# Tuning a minibinder against a pyridoxamine 5'-phosphate oxidase family protein

The starting design was a helical minibinder of 83 residues that laid its third and fourth helices across its target, a pyridoxamine 5'-phosphate oxidase family protein from unclassified Chloroflexota.

Target sequence: MVRHTEQDLADLQALLDRSVDSAGRFMRETFELPDHALTARQLTSYFEERPRAVAIATVTAKGEPRASPVGAVFHRTKFHIPTAEYSMRVRHVRSRPATSLTHFELNVIAVIVHGRAEIISPGAPEFEELEIPEREKWWHALRAKGQGVLLRIEPERMFAWAKDPSQFSGV

Starting binder: SISLAEVLDRYLSGEEVERLEEVFPFVLVDLEQAIEDANDEDTRAYARSMARRRIDAFEDSEDEDIQLLRRAFQLAYDEFFAN

In silico complex, binder last:
Amino acid sequence: MVRHTEQDLADLQALLDRSVDSAGRFMRETFELPDHALTARQLTSYFEERPRAVAIATVTAKGEPRASPVGAVFHRTKFHIPTAEYSMRVRHVRSRPATSLTHFELNVIAVIVHGRAEIISPGAPEFEELEIPEREKWWHALRAKGQGVLLRIEPERMFAWAKDPSQFSGV
Amino acid sequence: SISLAEVLDRYLSGEEVERLEEVFPFVLVDLEQAIEDANDEDTRAYARSMARRRIDAFEDSEDEDIQLLRRAFQLAYDEFFAN
Repeated sequence: MVRHTEQDLADLQALLDRSVDSAGRFMRETFELPDHALTARQLTSYFEERPRAVAIATVTAKGEPRASPVGAVFHRTKFHIPTAEYSMRVRHVRSRPATSLTHFELNVIAVIVHGRAEIISPGAPEFEELEIPEREKWWHALRAKGQGVLLRIEPERMFAWAKDPSQFSGV
Repeated sequence: SISLAEVLDRYLSGEEVERLEEVFPFVLVDLEQAIEDANDEDTRAYARSMARRRIDAFEDSEDEDIQLLRRAFQLAYDEFFAN
């Protein structure tokens, strides 16, 4: 099943390029950009290979950050987070959609996304197309009762570093 | 000031707690954070509704792991959000 289009990859690559072009000195130096940057194809292959955990940050009504590890699925070159419709995370993003997430494996890869969460409800085309792993039993149980949603992260800035980009497939 | 972990240890077997941690670690972290954040009336009422909805949504599941998770939400509801 195709989980992205060529246009999706082109859009993601343009975002990565814009993000690097606008990055400050310390971001470029710490992430060794562009020499250690992953391409959109490498990132998509990596995240489509299997669902991976990310840390997602949302903001409370008092402006306090809340960060949590969550399972994420990469679909149409965007992170989607299976979530309960009636959850603290949904409460936060409904009023304050600005969010960030990160994924990293020490000495392998680091990915940073800054953007906004969009709540994807049952009936939306993307909701019906996306395959959530069977191991997310809690979400499937909620979905059966119409209480599962997806948080799609709309990226505004994205950075991807790898210790050795050549270890990541571009296929 | 009893923790979620102490409640689960009190009412569930060690094997049941281990199974919850194995299958639903992030759900448990989210539940624990919701309990910790529910320190005003509006947030507590929202957390109460959250827990009730999970309990109700899981009621008919034939999956033993989901029924165990349902029980964890019921214990949290009874200890932290009821009344």

Binder helix 3 ran past target R66, P69, V70 and R89, while helix 4 followed the target's Y86 loop. Several binder segments met the target helix spanning K137 to K145. All structures and binding changes here were computed, not measured, and reflect how a prediction model judged each interface.

## D37Y

Binder D37, on helix 3, formed a salt bridge with target R66. The tyrosine mutant was predicted to bind more weakly. Its ring still rested against R66, but packing apparently could not replace the charge pairing.

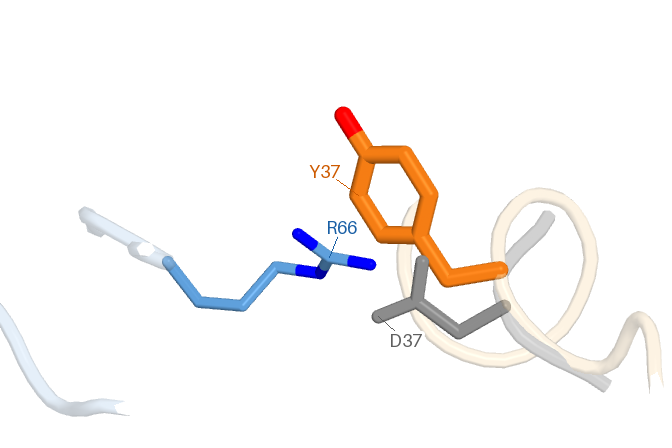
D37Y beside target R66, with the old side chain in gray, the new one in orange and the target in blue. These views use one predicted model apiece and draw its polar contacts as dashes; a bond that most other predictions lack is treated as absent in the text.

## D37Q+D65Y

This pair replaced two binder aspartates: D37, paired with target R66, and D65 on helix 5, paired with target K137. The mutant was expected to be a far weaker binder. It could not be placed reliably on the target. Losing two salt bridges is a plausible cause, though the swaps' shares could not be separated.

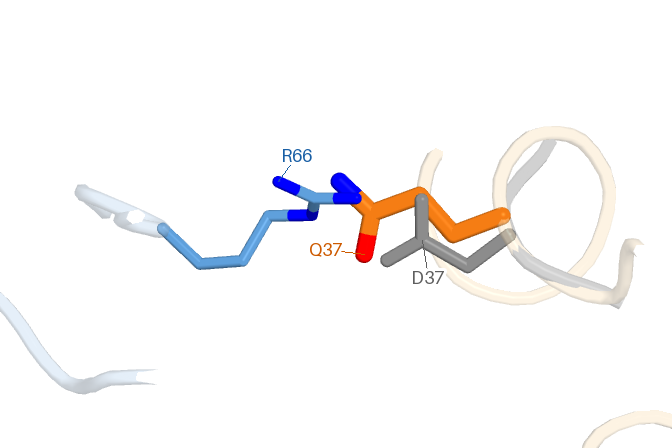
D37Q near target R66, with the mutant superimposed on the earlier design's pose.

## F24P

From the loop before helix 3, binder F24 leaned on target W138. Proline was predicted to impair binding severely. It made no consistent target contact, so the aromatic packing was gone, and its constrained backbone may also have disturbed the loop.

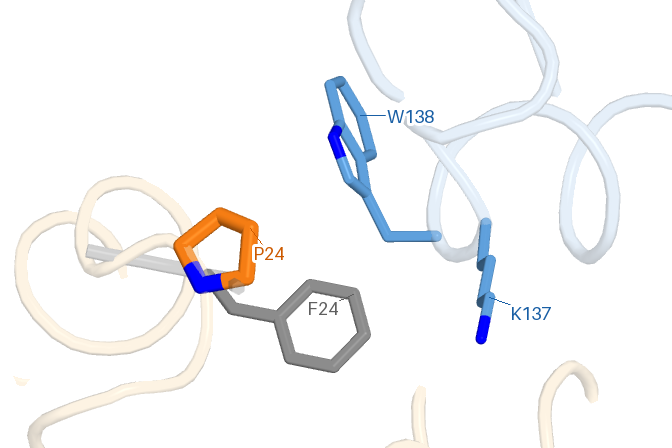
F24P with target K137 and W138.

## F26I+V27E

On binder helix 3, F26 covered target P69 and V70, and V27 touched target W138. The double mutant underperformed badly in silico. No trustworthy binding arrangement emerged. Shrinking one hydrophobic side chain while charging its neighbor probably suited these nonpolar surfaces poorly.

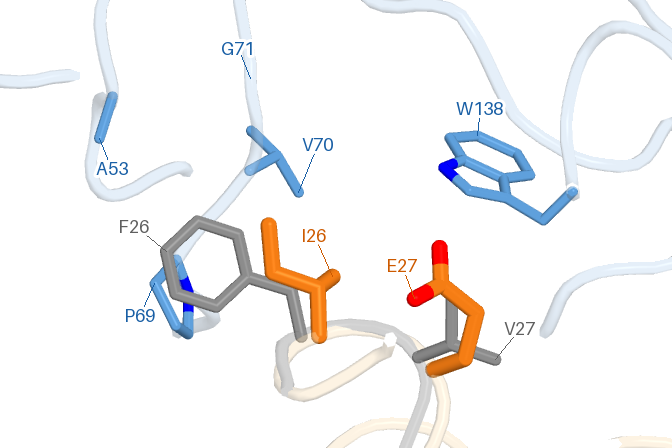
F26I+V27E with target A53, P69, V70, G71 and W138.

## R53T+F58V

Both swaps fell on binder helix 4, where R53 lay against target Y86 and F58 against target A141 and L142. Predicted binding was much weaker. Threonine kept the Y86 contact, whereas valine left both of the phenylalanine's partners and touched target W138. That points tentatively to the missing ring as the larger problem.

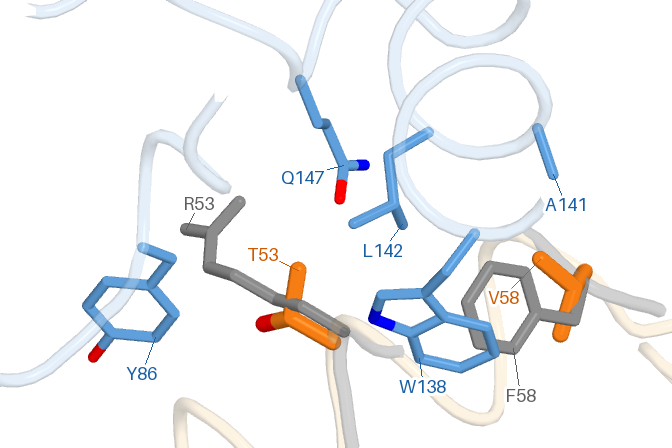
R53T+F58V among target Y86, W138, A141, L142 and Q147.

## R54F+S61D

Binder R54, on helix 4, hydrogen-bonded to the backbone of target Y86 and touched target L142. Binder S61, in the following loop, had no regular partner. This mutant was predicted to bind more tightly and became the current lead, with both swaps carried forward.

The new ring sat among target A84, Y86 and L142, while the aspartate only grazed target A141. Elsewhere, binder D40 gained a salt bridge with target K62, and binder Y46 a hydrogen bond to the Y86 backbone. A hydrophobic ring in a largely nonpolar niche is the likeliest explanation, although neither swap was tested alone.

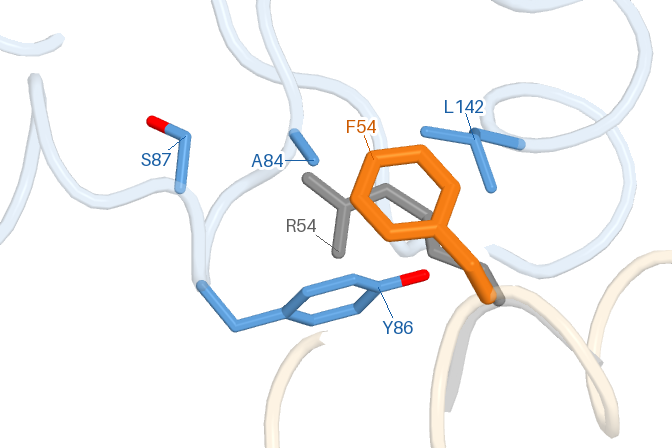
R54F with target A84, Y86, S87 and L142.

## F26V+Y46L

Binder F26 covered target P69 and V70. Binder Y46, on helix 4, hydrogen-bonded to the target backbone at Y86 and S87 and nestled against target Y86, M88 and R91. Replacing both was predicted to impair binding greatly relative to the current lead. Valine hardly reached the target, and leucine kept only M88 and R91. Shorter reach and the lost hydrogen bonds could both have contributed.

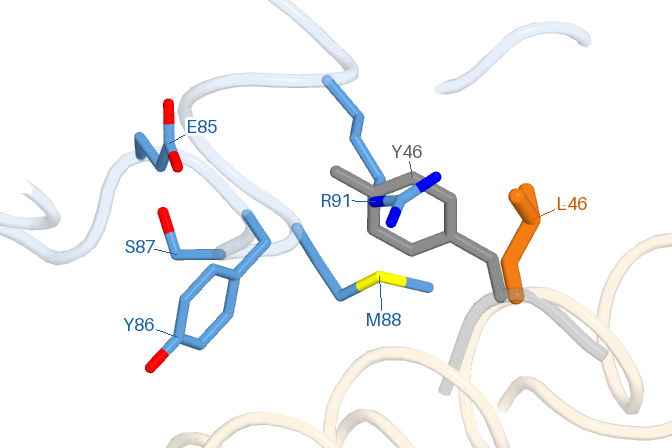
Y46L with target E85, Y86, S87, M88 and R91.

## F54W

Binder F54 occupied the niche formed by target A84, Y86 and L142. With tryptophan there, predicted binding was essentially unchanged, and the current lead stayed. The indole kept those partners and reached target W138, which binder I66 stopped touching. The niche seemed to accept extra bulk without rewarding it.

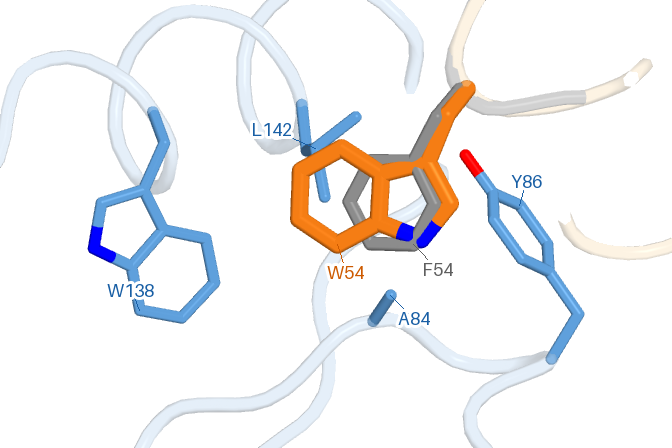
F54W with target A84, Y86, W138 and L142.

## V27I+F54L

Binder V27 touched target W138, and binder F54 lay among target A84, Y86 and L142. This mutant roughly matched the current lead in silico and was not kept. Isoleucine still met W138, and leucine held Y86 and L142 but not A84. Hydrophobic character may therefore matter more than aromaticity at position 54.

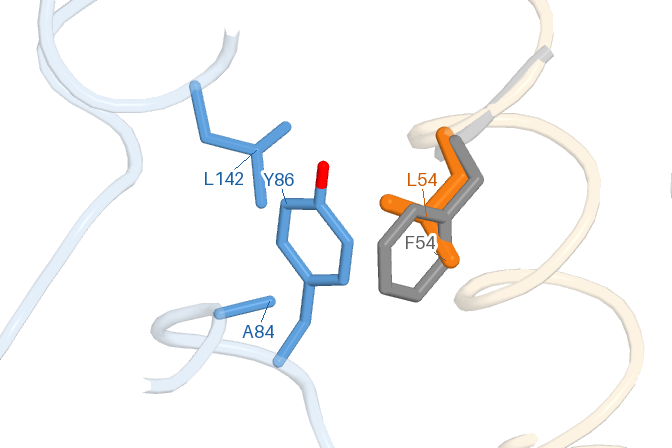
F54L with target A84, Y86 and L142.

## F24Y+R53M

Binder F24 rested on target W138. In the current lead, binder R53 both touched target Y86 and formed a salt bridge with target E85. Together the swaps were expected to give a much weaker binder.

Tyrosine still met W138, and methionine traded the salt bridge for broader packing with target A84, Y86, L142 and Q147. The bridge from binder D40 to target K62 also disappeared. The lost charge pairs or an awkwardly placed hydroxyl might have been responsible.

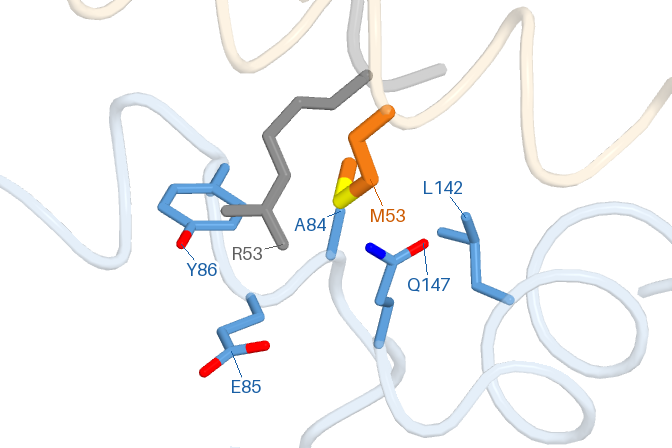
R53M with target A84, E85, Y86, L142 and Q147.

## R53A

Here binder R53, the partner of target E85 and Y86, was changed alone. Predicted binding held about level, and the current lead was retained. Alanine still touched Y86, so the E85 salt bridge looked dispensable. This cast more suspicion on F58V and F24Y in the earlier pairs, without clearing threonine or methionine at 53.

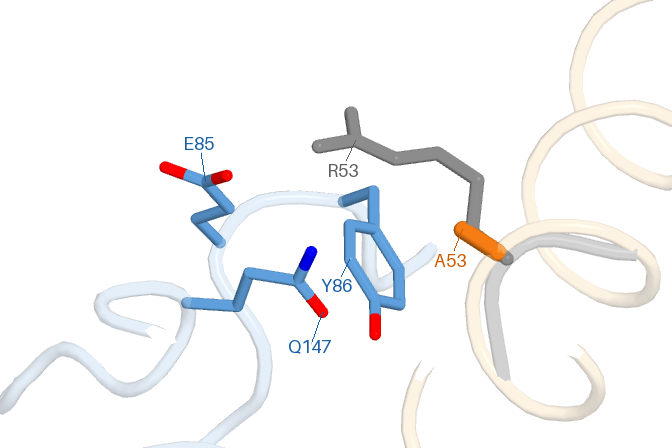
R53A with target E85, Y86 and Q147.

## D30T+A57R

Binder D30, on helix 3, paired with target R89, while A57 on helix 4 just brushed target Y86, L142, K145 and Q147. The mutant was predicted to bind far more weakly. Threonine scarcely reached R89. Arginine lay along K145 and Q147 and hydrogen-bonded to the K145 backbone, while binder F54 lost target A84. The broken salt bridge, crowding by the arginine, or both may have outweighed the new contacts.

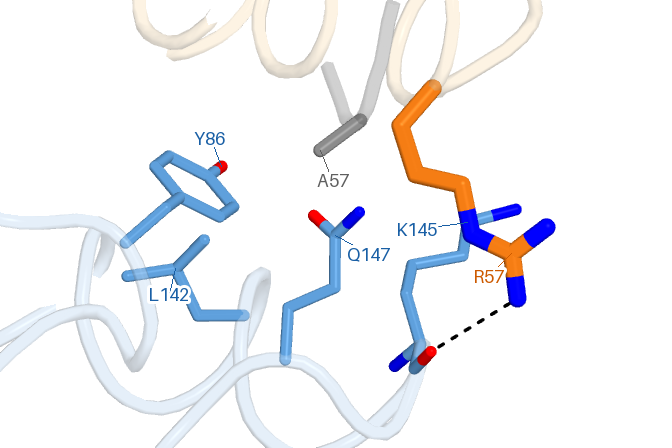
A57R with target Y86, L142, K145 and Q147.

## F24L+L69Y

Both binder residues bordered target W138, F24 closely and L69, on helix 5, only marginally. In silico, the pair underperformed by a wide margin. Leucine kept the W138 contact, tyrosine found no lasting partner, and binder F54 slipped off target A84 and L142. The smaller side chain at 24 or the bulkier one at 69 may have shifted how the binder sat.

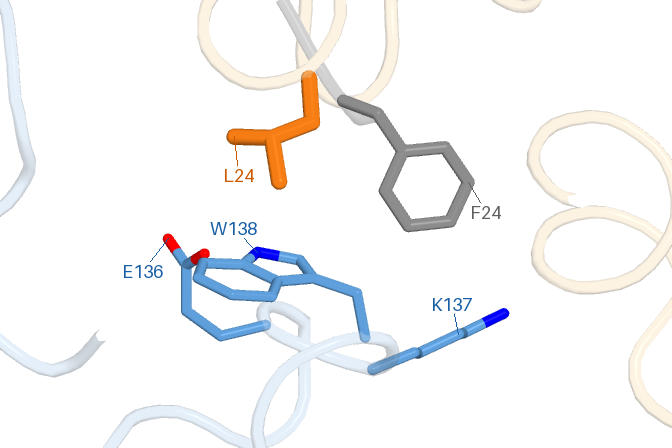
F24L with target E136, K137 and W138.

## F58H

In the current lead, binder F58 pressed against target W138, A141 and L142. Histidine was predicted to impair binding. It kept A141, touched target K145 and hydrogen-bonded to target Q147, but left W138 and L142. The new polar contact apparently did not repay the lost hydrophobic packing.

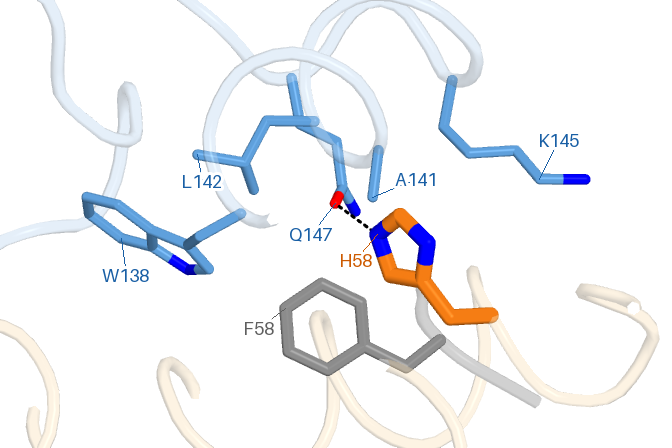
F58H with target W138, A141, L142, K145 and Q147.

## E36R

Binder E36, on helix 3, made no persistent contact with the target. The arginine mutant outperformed the current lead in silico and replaced it. Arginine had no persistent partner either, and the only contact change was that binder M50 left target M88. The contacts do not explain this gain.

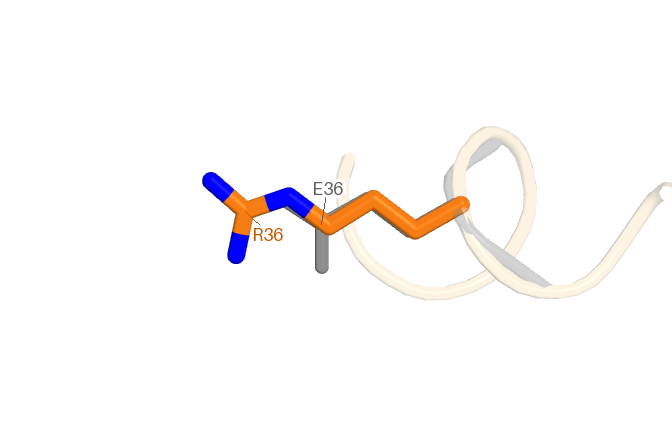
E36R, with no target residue near enough to be drawn.

## The final design and what the target wants

The best design overall was E36R+R54F+S61D, predicted to bind far more tightly than the start, with a confidently modelled interface.

Final binder: SISLAEVLDRYLSGEEVERLEEVFPFVLVDLEQAIRDANDEDTRAYARSMARRFIDAFEDDEDEDIQLLRRAFQLAYDEFFAN

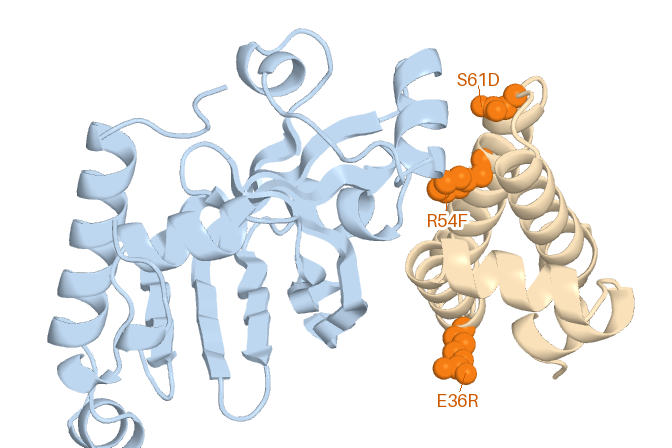
The final complex, with the target in pale blue, the binder in pale orange and the side chains changed by E36R+R54F+S61D as orange spheres.

The predictions favored hydrophobic cover over the target's nonpolar patches. Binder position 54 suited phenylalanine, tryptophan or leucine against target Y86 and L142. Phenylalanine fared best at binder 24, against target W138, and at binder 58, against target W138, A141 and L142. Binder F26 on target P69 and V70, a nonpolar residue at binder 27, and binder Y46 on the target's Y86 loop also looked worth keeping, though that evidence came from paired swaps.

Around this core, the predictions favored acids facing the target's basic residues: most clearly binder D37 with target R66, and probably D30 with target R89 and D65 with target K137. Binder R53 could give way to alanine, while arginine at binder 36 helped for reasons that remained unclear. The models argued against neutralizing those acids, putting proline at 24, or making the aromatics at 24, 26, 46 and 58 smaller or more polar, even when new contacts appeared in exchange.